# Side-chain swaps in a minibinder against a WH2 domain-containing protein

The target was a WH2 domain-containing protein.

Target sequence: MALPILSAEARAGALQQAVAVRKERADLLADIKDGKVSLRDVLGREDPVVARIRVRRLLEALPRIGKIRAGQILREFGISETRRVQGLGTRQRERLLALFPAQE

Starting minibinder sequence: SLKELFDSLSEEEQIEILKTFVFGNPEGYEYAKKVFLEIFKDEENYTDELFEDDVIDNIYFQPSFIAKIVISFLENQ

Folding the sequences together gives this model.
């Protein structure tokens, strides 16, 4: 099966773009863990960095939420393990925010 | 041409078509993955999860790049 002919510049551009997005997303998740950014702030964003975050990874970034608890939340709310933030319905978003209320 | 047709679509339509090719078509998924494996050939553990994250991010940030992959697949059928 023949792969497309991609210029070195196009290949390098795709590589650099993926690495940059990975870093931006990782920095955001770290800010969530450190309490600098709230779950409400994240769910209010519609840009691709946030929109494509796997809900499982988002939950795991919350303080005191590990892999087991994140999985329990997903199952309880009927959210698949592969669901990304953009795929959350309004009701699912409201349920998640109610579980993790903003600090006073 | 396929390129002309794709370019005539709205941004939202372009993104949805690219997502459907990669994630709704097993042959399309594997073709795109082969391209990304070559891009990331130096990465020791390029998992399907990483590929899926990278390709979807490229669909949103560099749709023309993914479109070249899709058109190449379709024109070489």
């Amino acid at each position: 099966m023949a792969l497309p002919i991609l210029s070195a510049e196009a290949r390098a551009g795709a590589l650099q773009q993926a690495v940059a997005v990975r870093k931006e997303r990782a920095d955001l998740l770290a800010d969530i863990k450190d309490g600098k950014v709230s779950l409400r702030d994240v769910l209010g964003r519609e840009d691709p960095v946030v929109a494509r975050i796997r809900v499982r990874r988002l939950l795991e970034a919350l303080p005191r939420i590990g892999k087991i608890r994140a999985g329990q939340i997903l199952r309880e709310f009927g959210i698949s393990e592969t669901r990304r933030v953009q795929g959350l319905g309004t009701r699912q978003r409201e349920r998640l925010l109610a579980l993790f209320p903003a600090q006073e | 041409s396929l390129k002309e047709l794709f370019d005539s679509l709205s941004e939202e339509e372009q993104i949805e078509i690219l997502k459907t090719f990669v994630f709704g078509n097993p042959e399309g998924y594997e073709y795109a993955k082969k391209v990304f494996l070559e891009i990331f050939k130096d990465e020791e553990n390029y998992t399907d999860e990483l590929f899926e994250d990278d390709v979807i991010d490229n669909i949103y940030f560099q749709p023309s790049f993914i479109a070249k992959i899709v058109i190449s697949f379709l024109e070489n059928q």

No experiment stands behind the structures or binding outcomes described here; all are computed predictions.

## 1. Glu43Ser and Tyr46Phe

In a binder loop, Glu43 formed a salt bridge with target Arg22, which Tyr46 only grazed. In terms of predicted binding, the swaps were a large step backward from the parent, here the starting design. The candidate could not be placed reliably on the target. Losing the charge opposite Arg22 was a plausible cause.

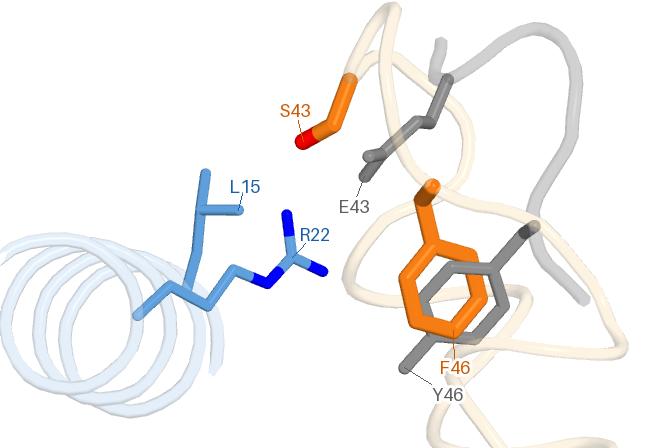
Glu43Ser and Tyr46Phe laid onto the parent's pose near target Leu15 and Arg22, with old side chains gray, new ones orange and target residues blue. Only one of the repeated predictions is pictured each time, with dashes for its possible hydrogen bonds; the text follows the consensus of the predictions, so the two can differ.

## 2. Lys19Arg and Glu52Ser

Binder Lys19, on helix 2, brushed target Gln86, while Glu52, on helix 4, paired with target Arg54. With these swaps made, the parent was predicted to be much the better binder. No dependable binding arrangement emerged. Lys19Arg conserved its charge, so suspicion fell mainly on the missing carboxylate at position 52.

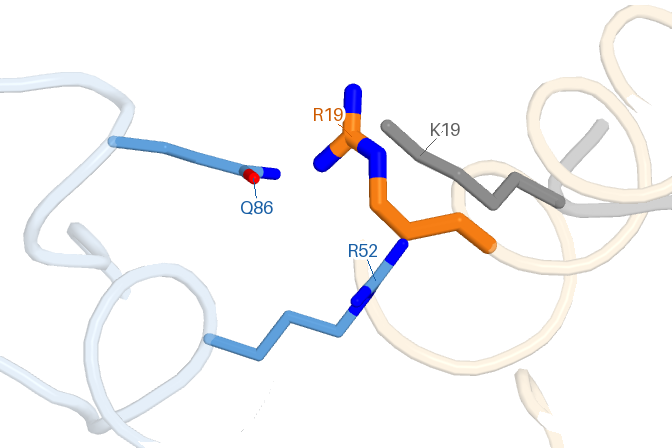
Lys19Arg with target Arg52 and Gln86.

## 3. Tyr31Phe and Ile39Met

On binder helix 3, Tyr31 lay against target Met1, Leu3 and Pro4 and hydrogen-bonded to the Ala2 backbone; Ile39 touched target Arg11 and Leu15. With the parent as the baseline, the swaps kept predicted affinity about level, and the parent was retained. Phe31 kept Met1 and Pro4 but lost Leu3 and the hydrogen bond, whereas Met39 added target Ala14. Either both swaps were tolerated or their effects cancelled.

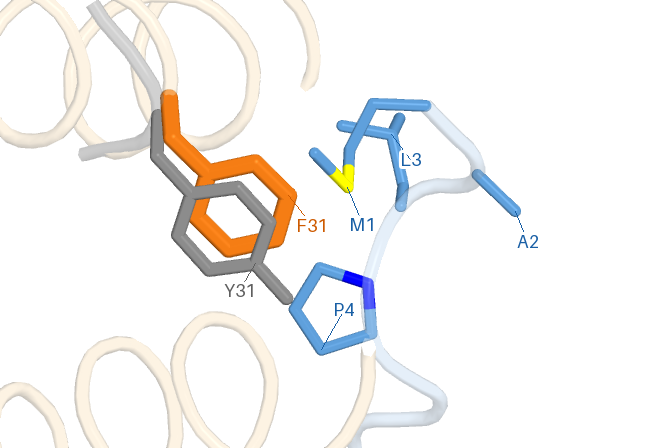
Tyr31Phe with target Met1, Ala2, Leu3 and Pro4.

## 4. Glu49Arg and Gln62Lys

Binder Glu49, on helix 4, formed salt bridges with target Arg54, Arg56 and Arg57, and loop residue Gln62 hydrogen-bonded to the backbone of target Gly13. By the model's reckoning, the candidate was a far weaker binder than the parent. Its position on the target was uncertain, but reversing a charge amid arginines probably turned attraction into repulsion.

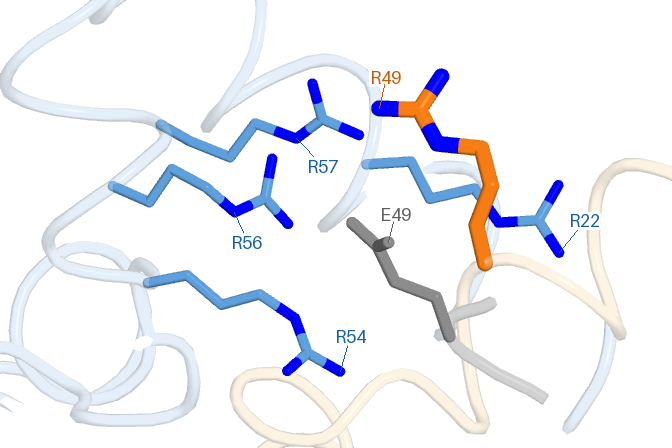
Glu49Arg laid onto the parent's pose, with target Arg22, Arg54, Arg56 and Arg57.

## 5. Glu38Asn and Glu52Arg

Binder Glu38, on helix 3, had no persistent target contact, whereas Glu52 paired with target Arg54. Incorporating the swaps was predicted to reduce affinity sharply. No trustworthy complex was obtained. Removing acids and adding an arginine likely made the binder a poorer match for this positively charged surface.

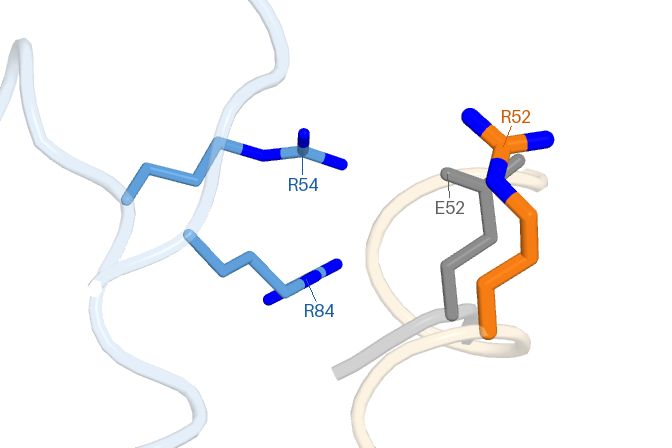
Glu52Arg with target Arg54 and Arg84.

## 6. Glu43Gln and Glu52Arg

Binder Glu43 and Glu52 formed salt bridges with target Arg22 and Arg54, respectively. Upon these swaps, the complex was predicted to form far less readily, and its geometry was unresolved. Glutamine preserves glutamate's shape without its charge, so the candidate presumably gave up attraction at Arg22 while meeting repulsion at Arg54.

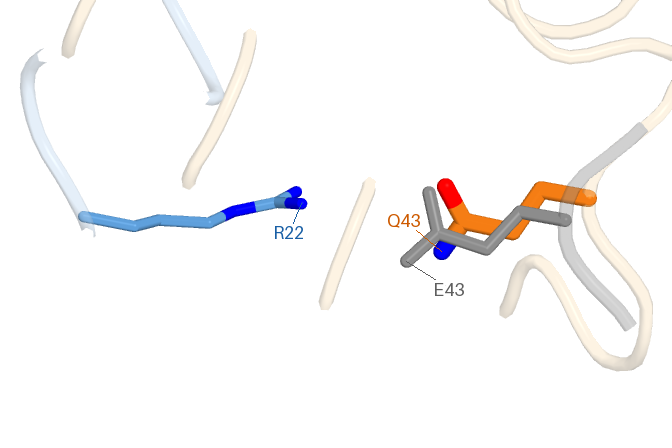
Glu43Gln with target Arg22.

## 7. Phe40Leu and Asp54Pro

Binder Phe40, on helix 3, rested on target Leu15 and Ala18; binder Asp54, on helix 4, touched target Ala18 and paired with Arg22. In terms of predicted binding, the candidate fell far behind the parent. It had no reliable placement. Proline removed a charge and may have distorted the helix, while the smaller leucine may have loosened the packing.

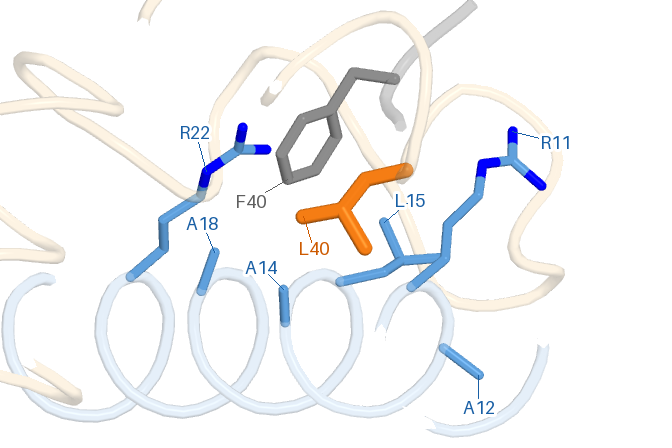
Phe40Leu laid onto the parent's pose, with target residues including Leu15, Ala18 and Arg22.

## 8. Gly24Lys and Asn58Phe

Binder Gly24, on helix 2, made no lasting contact, and Asn58, on helix 4, only skimmed target Ala14, Gln17 and Ala18. With the swaps in place, the parent was outperformed in the prediction, and this candidate replaced it.

Phe58 packed against those same residues, while Lys24 had no steady partner. Elsewhere, binder Ile39 gained target Leu6 and Ala14, and the helix 4 salt bridges shifted, with that of Glu52 among the losses. An aromatic ring covering small alanine side chains was the likelier source of the gain, although it was not tested alone.

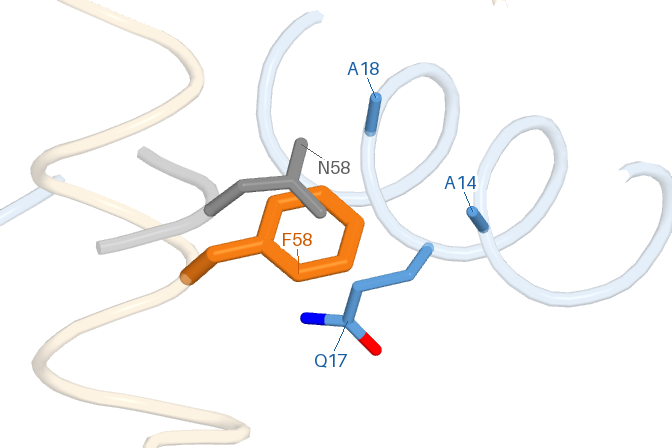
Asn58Phe with target Ala14, Gln17 and Ala18.

## 9. Ile56Tyr and Phe61Asp

On binder helix 4, Ile56 touched target Arg52, and Phe61 lay on target Val21, Pro48 and Val49. Relative to the parent, the swaps raised predicted affinity, and both were carried forward.

Tyr56 packed against target Arg52, Arg84 and Gln86 and hydrogen-bonded to Gln86, while Asp61 traded nonpolar packing for a salt bridge with Arg52. Binder Glu49 also gained bridges to target Arg56 and Arg57. Both a polar aromatic and an acid plausibly suited this arginine-rich patch, and their contributions could not be separated.

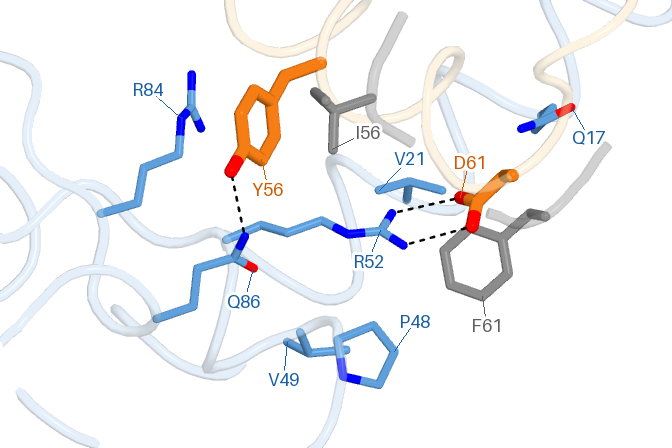
Phe61Asp and Ile56Tyr with target residues including Val21, Arg52, Arg84 and Gln86.

## 10. Phe40Lys and Leu50Gln

Binder Phe40 covered target Leu15 and Ala18, and Leu50, on helix 4, leaned on target Arg22. The model judged the candidate a far weaker binder than the parent. Gln50 still touched Arg22, but Lys40 abandoned the nonpolar patch and brought its positive charge near that arginine. Binder Asp42 also lost its bridge to target Arg11. Lost packing combined with repulsion was the likely explanation.

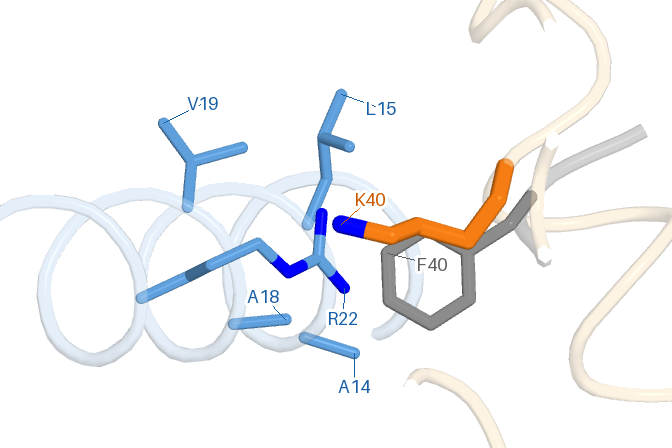
Phe40Lys with target Ala14, Leu15, Ala18, Val19 and Arg22.

## 11. Ile39Arg and Asp61Phe

Binder Ile39 sat against target Leu6, Ala14 and Leu15, its backbone hydrogen-bonding to Arg11, while Asp61 paired with target Arg52. Incorporating the swaps greatly reduced computed affinity. Arg39 lay against the like-charged Arg11, and Phe61 exchanged the salt bridge for packing on target Gln17 and Val21. Since earlier parents had accommodated Phe61, a charge in the nonpolar site at position 39 seemed the larger problem, though both may have contributed.

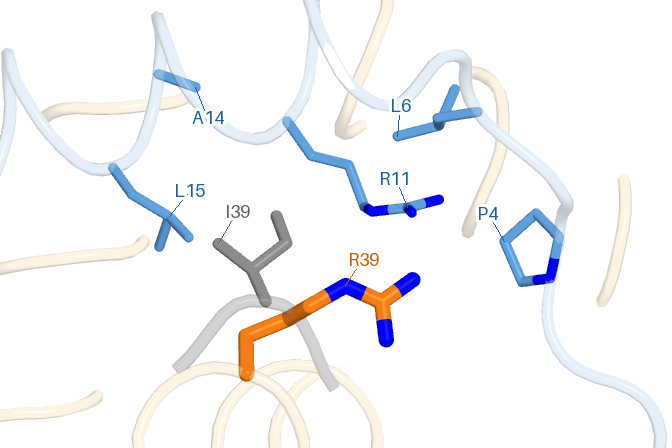
Ile39Arg with target Pro4, Leu6, Arg11, Ala14 and Leu15.

## 12. Glu52Lys and Gln62Leu

In this parent, binder Glu52 again paired with target Arg54, and Gln62 touched and hydrogen-bonded to target Gln17. With both swaps made, the parent remained the better predicted binder. Lys52 merely brushed target Arg84, and Leu62 kept the packing without the hydrogen bond. Binder Glu49 lost its bridges to target Arg56 and Arg57, suggesting that the charge reversal unsettled neighbouring pairs.

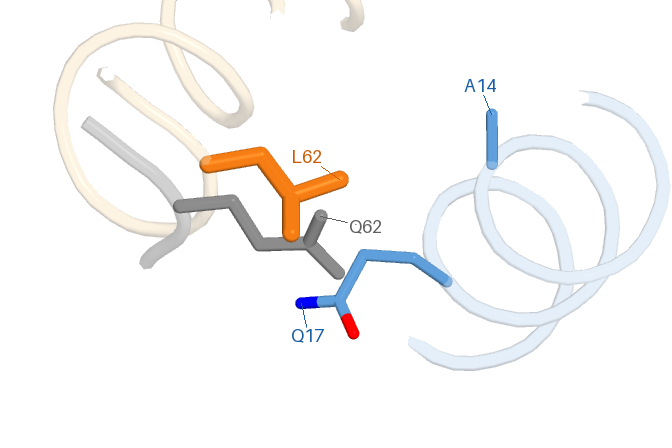
Gln62Leu with target Ala14 and Gln17.

## 13. Glu52Gln and Asp53Gly

Binder Glu52 paired with target Arg54, and its helix neighbour Asp53 with target Arg54, Arg57 and Arg84. Against the parent, the swaps lowered predicted affinity. Gln52 still hydrogen-bonded to Arg54, but Gly53 made no stable contact. A neutral hydrogen bond apparently could not make up for the missing charges, and glycine may also have weakened the helix.

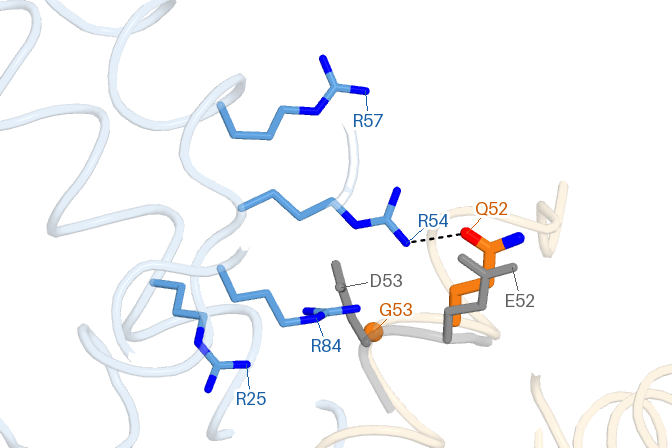
Asp53Gly and Glu52Gln with target Arg25, Arg54, Arg57 and Arg84.

## 14. Lys19Val and Glu52Ala

Binder Lys19 lay just within reach of target Gln86, and Glu52 bridged to target Arg54. By the model's reckoning, the candidate bound more weakly than the parent. Val19 had no consistent partner, and Ala52 only grazed target Arg54 and Arg84. With other contacts unchanged, this was the clearest indication that the acid at position 52 mattered, although an effect of Val19 was not excluded.

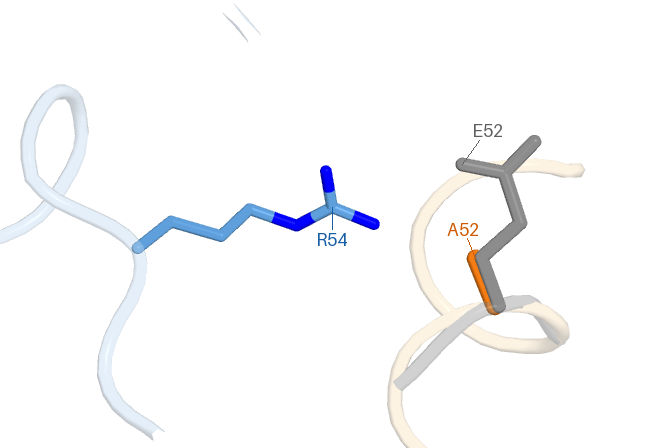
Glu52Ala with target Arg54.

## 15. Tyr60Val and Asn76Gln

Binder Tyr60, on helix 4, lay against target Arg52 and hydrogen-bonded to Gln86; Asn76, on helix 5, touched target Met1. Incorporating the swaps boosted predicted affinity, and the candidate became the parent.

Gln76 packed against target Met1 and Ala2 and hydrogen-bonded to the Ala2 backbone, probably helped by its extra length. Val60 scarcely reached target Arg52, against which binder Asp57 now packed, and binder Gln62 lost target Gln17. The gain could have come from either the new backbone bond or the rearrangement around Arg52.

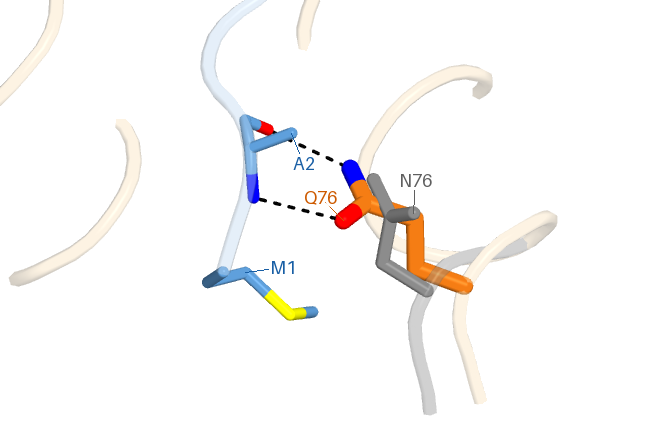
Asn76Gln with target Met1 and Ala2.

## 16. Tyr56Asp and Val60Gln

Binder Tyr56 rested on target Arg52 and Arg84 and hydrogen-bonded to Gln86, while Val60 made marginal contact with target Arg52. Upon these swaps, the complex was predicted to form far less readily. Asp56 paired with target Arg54, and Gln60 only skimmed Arg52 and Arg84. Binder Asp42 and Glu49 lost bridges to target Arg11 and Arg57, respectively. The new salt bridge probably failed to replace the ring's packing, though Gln60 may have shared responsibility.

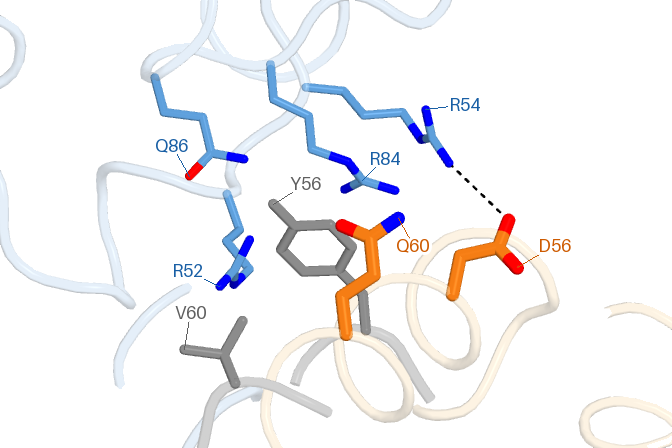
Tyr56Asp and Val60Gln with target Arg52, Arg54, Arg84 and Gln86.

## The final design and what the target favored

Candidate 15 was the best design and was predicted to bind far better than the start. It carried Gly24Lys, Ile56Tyr, Asn58Phe, Tyr60Val, Phe61Asp and Asn76Gln.

Final sequence: SLKELFDSLSEEEQIEILKTFVFKNPEGYEYAKKVFLEIFKDEENYTDELFEDDVYDFIVDQPSFIAKIVISFLEQQ

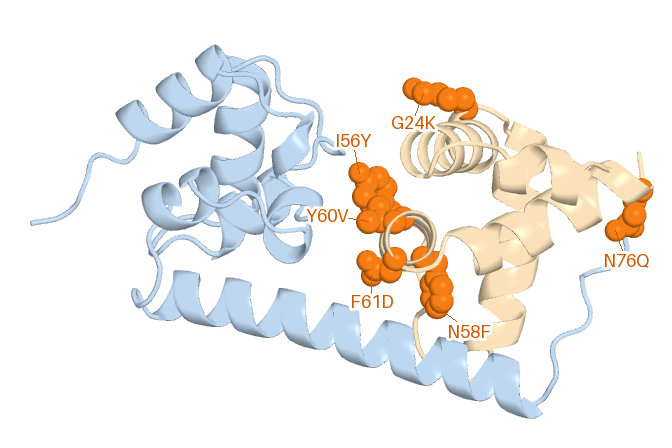
The final complex, with the target pale blue, the binder pale orange and side chains that differ from the start as orange spheres.

Because swaps came in pairs, preferences at single positions remained inferences. Above all, the predictions favored an acidic binder face opposite the target's arginines. Binder Glu43 and Asp54 met target Arg22; Glu49, Glu52 and Asp53 engaged the target's cluster of Arg54, Arg56, Arg57 and Arg84; and Asp57 and Asp61 met target Arg52.

They also favored hydrophobic side chains at binder positions 39, 40 and 58, over target Leu6, Ala14, Leu15 and Ala18, and a tyrosine at position 56 that could both lie against arginines and hydrogen-bond to target Gln86. At the target's N-terminus, binder Tyr31 and Gln76 combined packing with hydrogen bonds to the backbone, although the Tyr31 hydroxyl appeared dispensable alongside Ile39Met.

The predictions disfavored candidates that neutralized or reversed the interface acids, put positive charges at positions 39 or 40, or introduced proline or glycine into helix 4. Added negative charge was not sufficient in itself: it accompanied a predicted gain at position 61, but a large loss where it displaced Tyr56.